Client: The target is actin-related protein 2/3 complex subunit 3, from saccharomyceta: MPAYHSIFLDEADLPLIGNFPLLPLRTRTRGPAYVLPALPPSESDLDIDPNSESYDCIDEILSLFRANVLFRNFEIKGPADRMLIYGILFLSECLGKVKANMTARDAEKALINVALEQFAIPGDVSFPLNQAFERPRDRQDAEQLRQYLSQVRQELAIRLLSRLYPGGEGPSKFWLSFAKRKFMGKSL

The starting binder is a nanobody: QLQLVESGGGLVQAGGSLRLSCTASGSAKRMGWFRQGPGKEREFVAVIYDNGISPYYVDSVKGRFTISRDNAKNTLYLQMNSLKSEDTAVYYCAATEGYRSRKNRYWGKGTRVTVSS

Predicted structure:
């Protein structure tokens, strides 16, 4: 089975910090990301068309996580694949915080806290994948990357919550079944 | 079909400045500059979205080059200061009609910049 690669791998003019891509995001969270158009009220991000101008890397990460694609076979051909790896690791961390008895409100508090907690970035001693990720050039770039990753983490958390608690009920046993998986033996 | 026409290239002494322009035949969500030096592959230089927020630059030009755009004129600019011989290249304007580059990307024919020592 050939390795999966991000559909954003062909972004030739993609801004980078180190080798991490600042891909556009569909988000209301403030930060350095270019903001993609919101979905119409009648549309759900659960089945967003990959060809939509509003489809972003968060949608891709969640789709791949659900399909268990990167856990089977992966390789890095470019910056956008690093975003996939980061997102998969973050989702695994999030799922480890959700217990079967949590309400949607409890899970929201837990996951937003995970997204907003102090976290390592490439170059920090505790960052688990420094062999594959380059450190930011300077302190200004490191701060910009930290702000961008905060946007990414918050979007992953929010969109994961919708999948964990469809219609407000849950948590989904399907999604929780991934809670003990460790991608590459690493955690963020 | 978006048409892009660059101008402003020329010969300049090291330490000098040039301003490149690129006029598009219509609006574009994302516009940027690439360059190709002698015997090198084309490389990214800078990009800006139609809202002007947070333009991005390759590390080698940060602090020396400024990208900007005038949406009313469908024109993209690159102000190049403190030019170095390594900046010698053909500079290409690029644009996409959508928010992401994987949708219909258009290229200009390029404008040559030569930086003499």
């Amino acid at each position: 089975m050939p390795a999966y690669h991000s559909i954003f791998l062909d972004e030739a003019d993609l801004p980078l910090i180190g080798n991490f891509p600042l891909l556009p995001l569909r988000t209301r969270t403030r930060g350095p990301a270019y903001v993609l158009p919101a979905l119409p009220p009648s549309e759900s991000d659960l089945d967003i068309d990959p060809n939509s101008e509003s489809y972003d890397c968060i949608d891709e990460i969640l789709s791949l996580f659900r399909a268990n694609v990167l856990f089977r076979n992966f390789e890095i051909k470019g910056p956008a694949d690093r975003m996939l790896i980061y997102g998969i690791l973050f989702l695994s961390e999030c799922l480890g915080k959700v217990k079967a008895n949590m309400t949607a409100r409890d899970a929201e508090k837990a996951l937003i806290n995970v997204a907003l907690e102090q976290f390592a970035i490439p170059g920090d001693v505790s960052f688990p994948l420094n062999q594959a990720f380059e450190r930011p050039r300077d302190r200004q770039d490191a701060e910009q990357l930290r702000q961008y990753l905060s946007q990414v983490r918050q979007e992953l958390a929010i969109r994961l919550l919708s999948r964990l608690y469809p219609g407000g009920e849950g948590p989904s046993k399907f999604w929780l079944s991934f809670a003990k998986r460790k991608f590459m033996g690493k955690s963020l | 079909q978006l048409q892009l026409v660059e101008s402003g290239g020329g010969l300049v002494q090291a330490g000098g400045s040039l301003r490149l322009s690129c006029t598009a035949s219509g609006s574009a969500k994302r516009m940027g500059w690439f360059r190709q030096g002698p015997g090198k592959e084309r490389e990214f230089v800078a990009v800006i979205y139609d809202n002007g927020i947070s333009p991005y630059y390759v590390d080698s030009v940060k602090g020396r080059f400024t990208i900007s755009r005038d949406n009313a004129k469908n024109t993209l600019y690159l102000q190049m200061n403190s030019l170095k011989s390594e900046d010698t290249a053909v500079y290409y304007c690029a644009a996409t009609e959508g928010y992401r580059s994987r949708k219909n990307r258009y290229w200009g024919k390029g404008t040559r910049v030569t930086v003499s020592s």

Where does it sit?

Consultant: Mostly on loops. The site includes the target's acidic D10, E11 and D13, a more hydrophobic surface around P15, Y34 and L36, and the charged E53, R137 and D141. Numbering runs sequentially along each chain, without an antibody scheme. Every structure and effect here comes from a computed model of the interface, not from measurement.

Client: Binder Y49 packs against target Y34. How should Y49->D rank against the starting design?

Consultant: Below it in predicted binding. The variant has no reliable pose, but a short, charged side chain is probably a poor substitute for a ring against Y34.

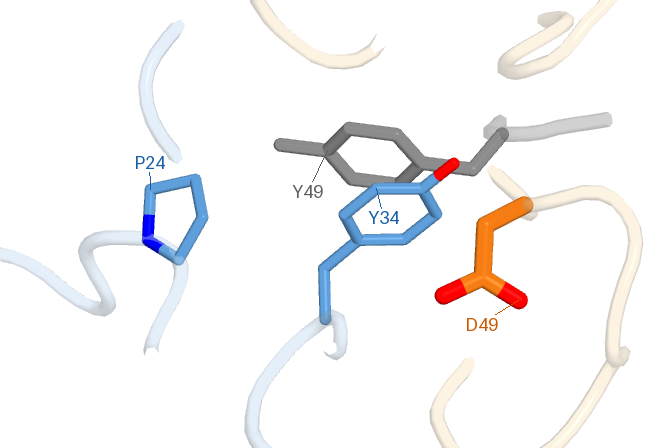
Y49->D beside target P24 and Y34, with the old side chain gray, the new one orange and target residues blue. Dashes in these pictures mark polar contacts in a single prediction; the text counts only contacts that most of the models share.

Client: Binder N51 also rests on target Y34. Up, down or flat: what does N51->F do to binding?

Consultant: Down, the prediction says. The new contacts are uncertain, though phenylalanine may be too bulky or too nonpolar for this spot.

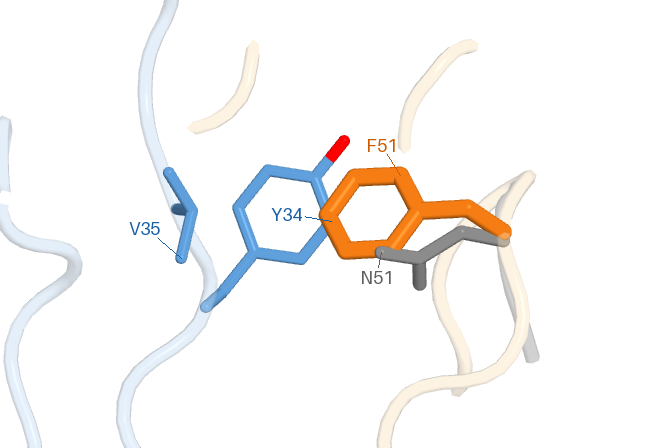
N51->F, laid onto the earlier design's pose, with target Y34 and V35.

Client: Y49->S removes the binder ring that meets target Y34. Is binding poorer, as my colleague thinks?

Consultant: Yes, it is predicted to be. No dependable pose emerges, but serine is uncharged, which suggests that losing the ring is costly in itself.

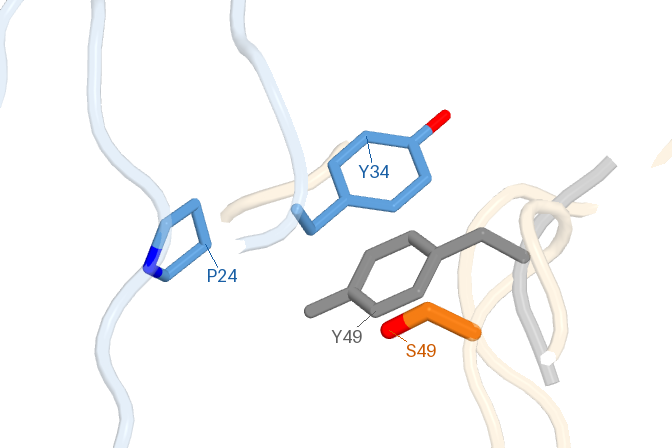
Y49->S with target P24 and Y34.

Client: Binder S101 hydrogen-bonds to target E11 through both side chain and backbone. Where does S101->H rank?

Consultant: About level with the start in predicted binding, so it is not kept. The placement is too uncertain to say what histidine touches.

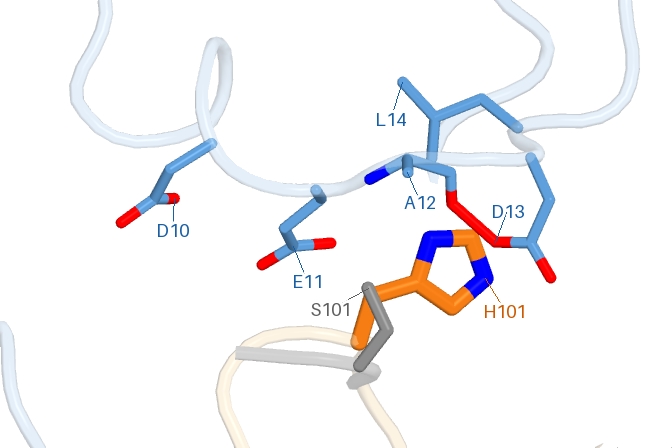
S101->H with target D10 through L14.

Client: And S101->A, removing the hydroxyl that bonds to target E11: up, down or flat?

Consultant: Flat, as modelled, and serine stays. The pose is again unresolved, but two tolerated replacements suggest that the hydroxyl adds little in this design.

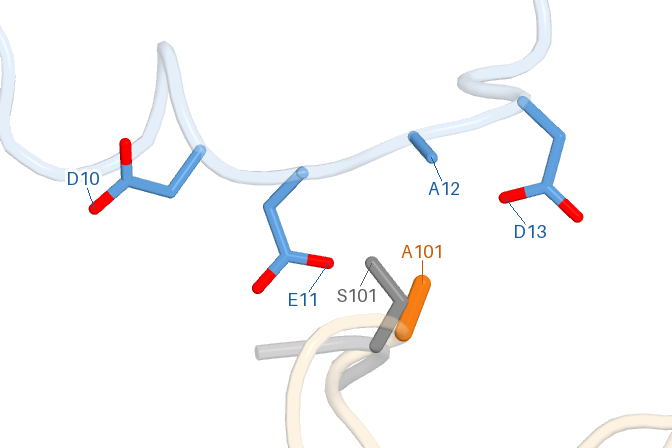
S101->A with target D10 through D13.

Client: My colleague expects weaker binding from Y49->R, which replaces the ring against target Y34 with a long cation. Do you agree?

Consultant: Yes, the prediction does, though without a trustworthy pose. Acidic, small polar and basic replacements all lose ground, so this position probably needs aromatic packing.

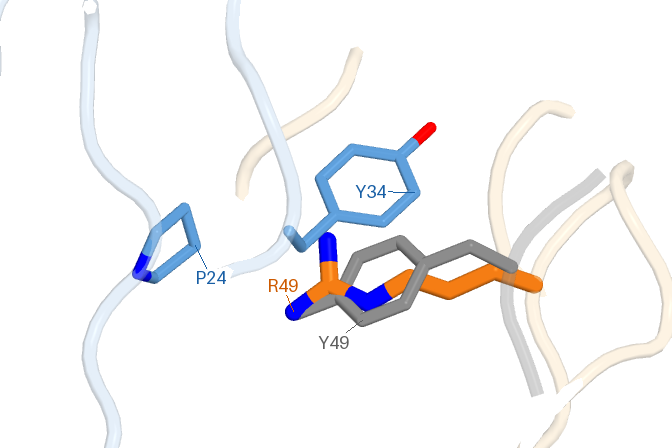
Y49->R with target P24 and Y34.

Client: How does N51->D rank, turning the amide that rests on target Y34 into an acid?

Consultant: Above the start in predicted binding, so it becomes the working design. D51 still lies against Y34. Binder D50 now packs there too, binder Y49 reaches target P24, and binder K62 gains a salt bridge to target D138. Aspartate preserves asparagine's size, unlike phenylalanine, and may help its neighbours settle.

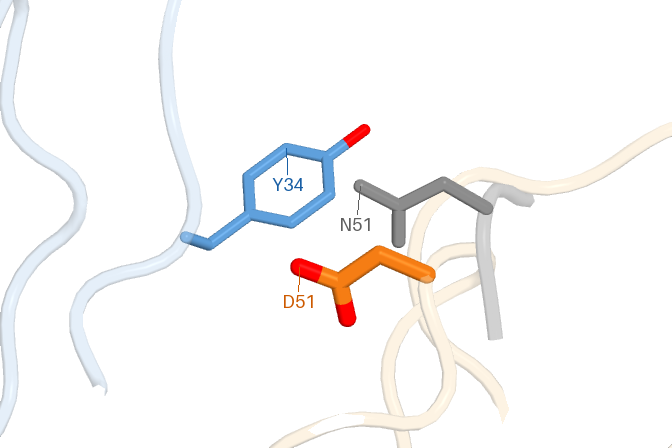
N51->D with target Y34.

Client: Binder K29 grazes target Y34, Y56 packs against target P15, and R102 against target D10. Up, down or flat for K29->Y/Y56->Q/R102->Y?

Consultant: Far down in the prediction, with no credible pose. Losing the ring against P15 is a plausible cause, since aromatics pack well on proline, but the three mutations cannot be separated.

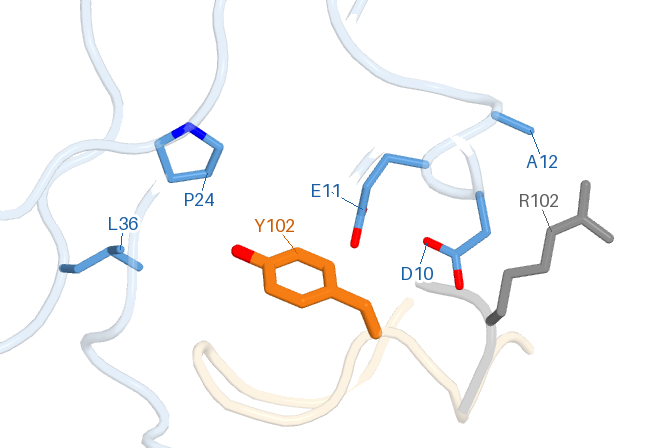
R102->Y, laid onto the earlier design's pose, with target D10, E11, A12, P24 and L36.

Client: Binder P55 has no steady contact with the target. My colleague suspects that P55->K weakens binding. Does it?

Consultant: No, predicted binding is comparable, and the working design stays. Lysine finds no lasting partner either. Binder S54 gains packing on target Y34 while D50 loses it, and binder K62 loses its bridge to target D138. These shifts may roughly cancel.

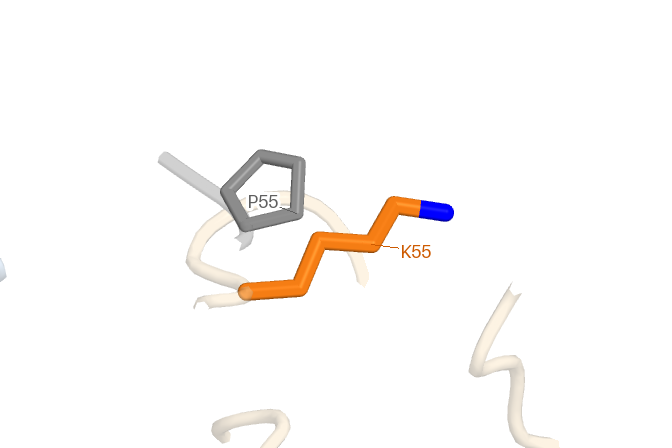
P55->K, with no target residue close enough to draw.

Client: Binder R102 leans on target D10. How does R102->S rank against the working design?

Consultant: Above it in computed binding, and it is carried forward. Serine keeps the D10 contact and hydrogen-bonds to target E11, while binder S101 gains a bond to the backbone of target A12. A small polar residue may fit this acidic loop better than arginine, despite giving up a complementary charge.

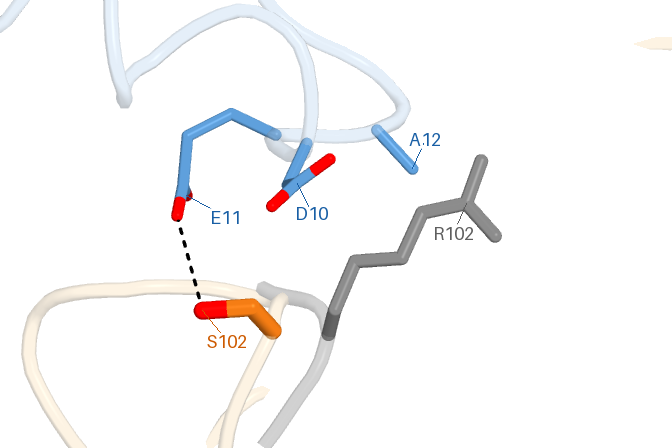
R102->S with target D10, E11 and A12.

Client: Binder D50 packs against and hydrogen-bonds to target Y34, I53 has no stable contact, and R105 forms a salt bridge with target D13. Which way does D50->N/I53->R/R105->M move binding?

Consultant: Down, as modelled. N50 keeps the hydrogen bond but loses the packing, R53 bonds to the backbone of target G31, and M105 only brushes target A12 and D13. Binder K62 also loses contact with target R137. The losses may outweigh the new bond, but no single mutation can be blamed.

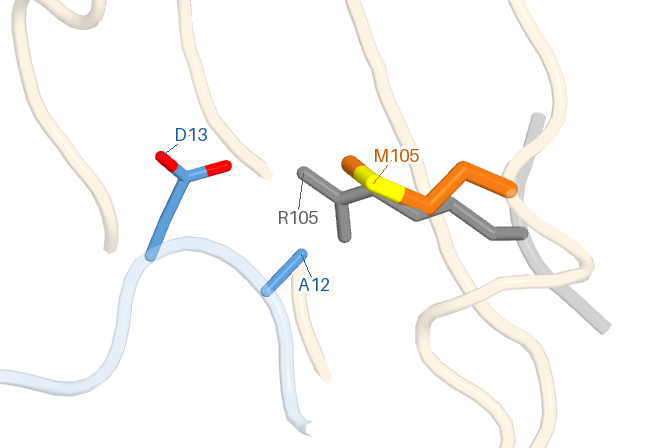
R105->M with target A12 and D13.

Client: Binder T96 makes no consistent target contact. Is my colleague right that T96->R binds more poorly?

Consultant: Yes, according to the prediction. The arginine only skims target E11 and D13. Binder R30 gains packing on D13, but binder R100 loses its packing on E11, S101 its bond to target A12, and K62 its packing on target R137. Here arginine seems to disturb its neighbours without earning a salt bridge.

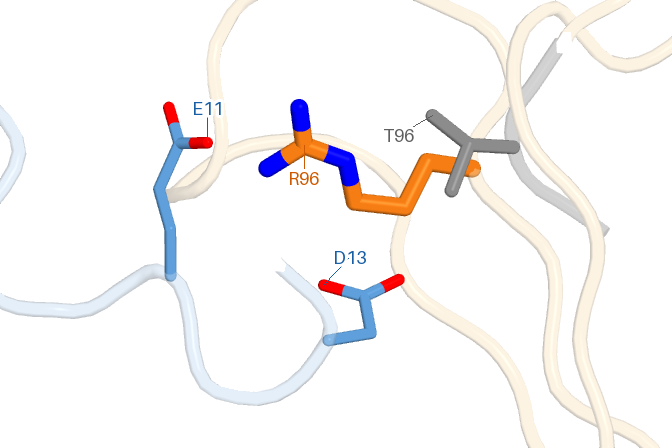
T96->R with target E11 and D13.

Client: Binder P55 and T96 lack steady contacts, while Y99 lies against target Y34, L36, P37 and E53. Where does P55->I/T96->R/Y99->F rank?

Consultant: Above the working design in predicted binding, and all three mutations are kept. R96 now forms salt bridges with target D10 and D13. F99 packs against Y34 and L36, with a backbone hydrogen bond to E53, while I55 has no regular partner. Binder F34, S54 and R100 gain packing on target A12, Y34 and I7 respectively, and binder R100 and S101 let go of target E11. Since T96->R alone is unfavourable, its companions may help the arginine reach the acids, though their shares are unknown.

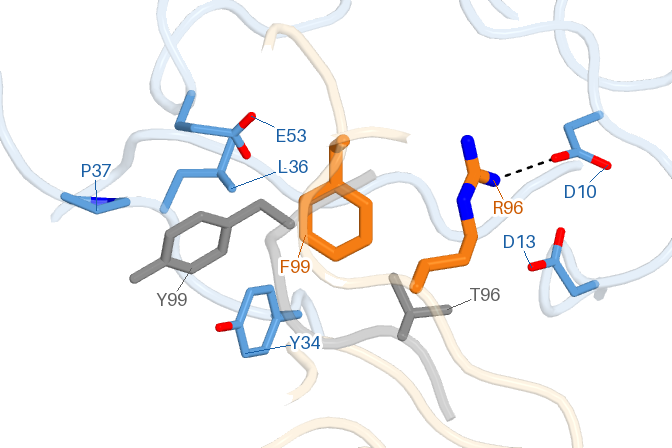
Y99->F and T96->R with target D10, D13, Y34, L36, P37 and E53.

Client: Binder R105 now bridges to target D10 and D13. Up, down or flat for R105->M alone?

Consultant: Up, in the prediction, and it joins the working design. Methionine packs against D13, and binder R96 adds packing on target E11. With R96 already serving this loop, another arginine may be redundant or crowd it with positive charge. The earlier, unfavourable variant containing M105 lacks R96 and carries other mutations.

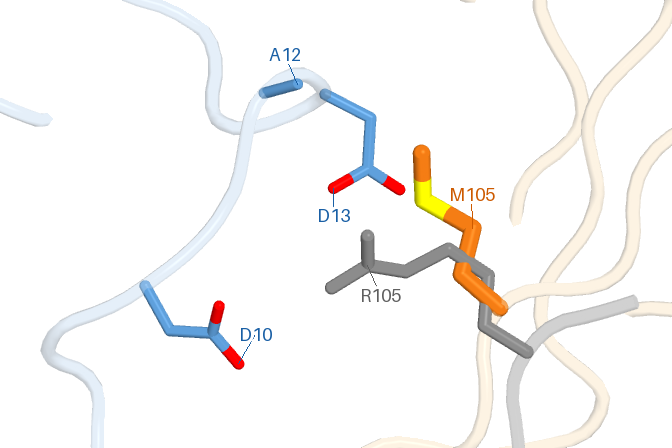
R105->M with target D10, A12 and D13.

Client: Binder K29 grazes target Y34, Y49 sits against target P24 and Y34, and R96 lies along target E11 and D13, bridging to the latter. My colleague expects K29->F/Y49->V/R96->K to bind less well. Your opinion?

Consultant: Your colleague is right: predicted binding is far poorer. There is no reliable pose to explain it. Losing the ring at 49 fits the earlier results, but either other mutation could contribute.

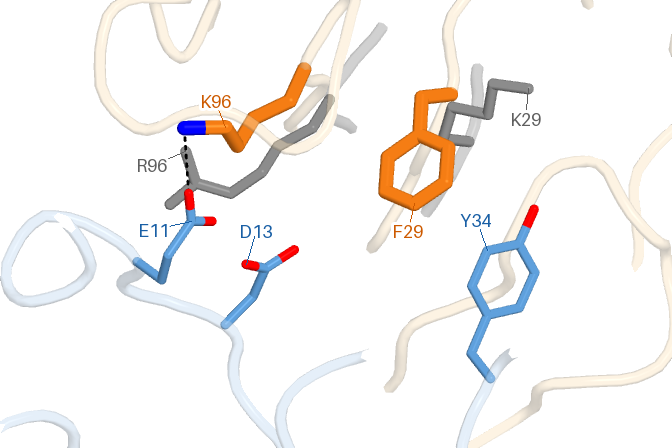
R96->K and K29->F with target E11, D13 and Y34.

Client: Binder Y49 meets target P24 and Y34, S102 now only brushes target E53, and M105 rests on target D13. How does Y49->F/S102->Y/M105->G rank?

Consultant: Far below the working design, as computed. F49 retains both contacts, but neither Y102 nor G105 holds the target. Binder R96 loses its packing on target E11 and D13, and binder R100 on target N51. That suggests a disturbed binder loop, although a cost from the missing hydroxyl at 49 cannot be excluded.

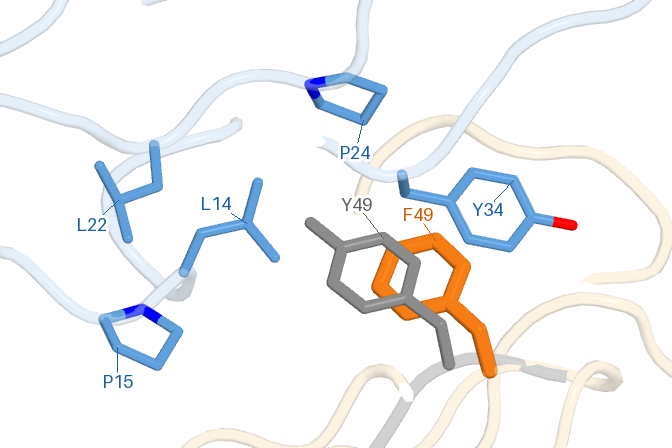
Y49->F with target L14, P15, L22, P24 and Y34.

Client: Binder R100 spreads over target I7, F8, N51, S52 and E53, with hydrogen bonds to E53 and the P50 backbone. Binder S101 also bonds to E53, and Y49 touches target P24 and Y34. Up, down or flat for Y49->F/R100->I/S101->N?

Consultant: Sharply down in predicted binding. F49 meets target P15 and Y34, I100 touches only target F8 and Y55, and N101 scarcely reaches target P50 and N51. Binder Y56 also loses its bond to the backbone of target P32. The lost hydrogen bonds are a likely cause, but no mutation is isolated.

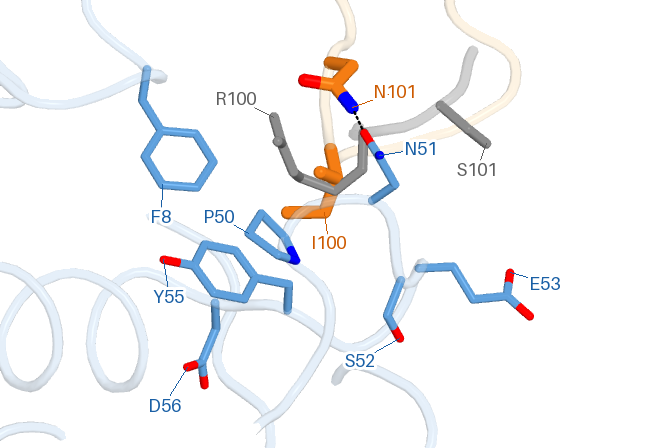
R100->I and S101->N with target F8, P50 through E53, and Y55.

Client: R96->N replaces the binder arginine that packs along target E11 and bridges to D13. Does it weaken binding, as my colleague believes?

Consultant: Yes, by a large predicted margin. Asparagine makes no steady contact. Binder F34 loses target A12, and R100 trades target I7 and N51 for E11, while binder F99 gains target P37 and E53. Arginine's reach and charge appear to anchor this arrangement, so it stays.

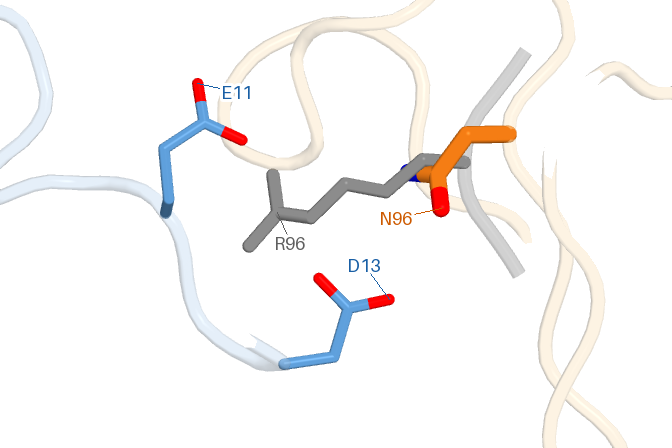
R96->N with target E11 and D13.

Client: Which design is best overall?

Consultant: The one carrying N51->D/P55->I/T96->R/Y99->F/R102->S/R105->M. It has a confidently modelled interface and is predicted to bind far better than the start. Its sequence is: QLQLVESGGGLVQAGGSLRLSCTASGSAKRMGWFRQGPGKEREFVAVIYDDGISIYYVDSVKGRFTISRDNAKNTLYLQMNSLKSEDTAVYYCAAREGFRSSKNMYWGKGTRVTVSS

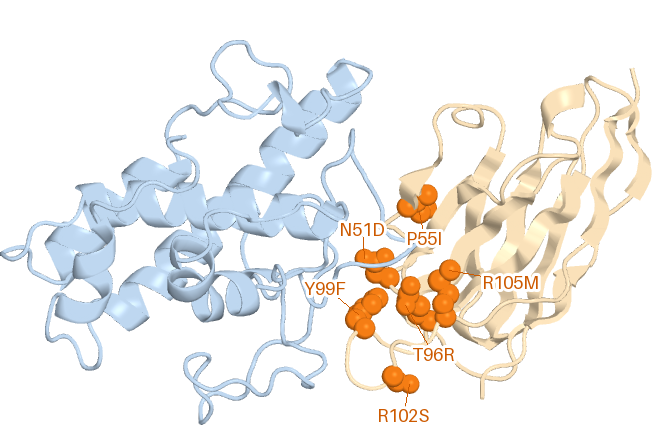
The whole final complex, with the target pale blue, the binder pale orange and side chains that differ from the start as orange spheres.

Client: What does this target want from a binder?

Consultant: The predictions favor aromatic rings on its hydrophobic surface: binder Y49 on target P24 and Y34, Y56 on target P15 and L22, and F99 on target Y34 and L36. Binder D50 and D51 also flank Y34.

At the acidic loop, they favor binder R30 and R96 bridging to target D13, with neutral M105 alongside and a small serine at 102. Placement seems to matter more than total positive charge: arginine at 96 helps only in designs that also have I55 and F99, while replacing those at 102 and, with R96 present, 105 improves predicted binding. Binder R100 and S101 hold the target's P50 to E53 stretch, and binder D59 and K62 pair with target R137 and D141, though no variant tests those two bridges.

The predictions argue against nonaromatic residues at 49, phenylalanine at 51 and shortening R96 to asparagine. Replacing Y56 or R100, or putting tyrosine at 102 or glycine at 105, also looks risky, but that evidence comes only from combined mutations.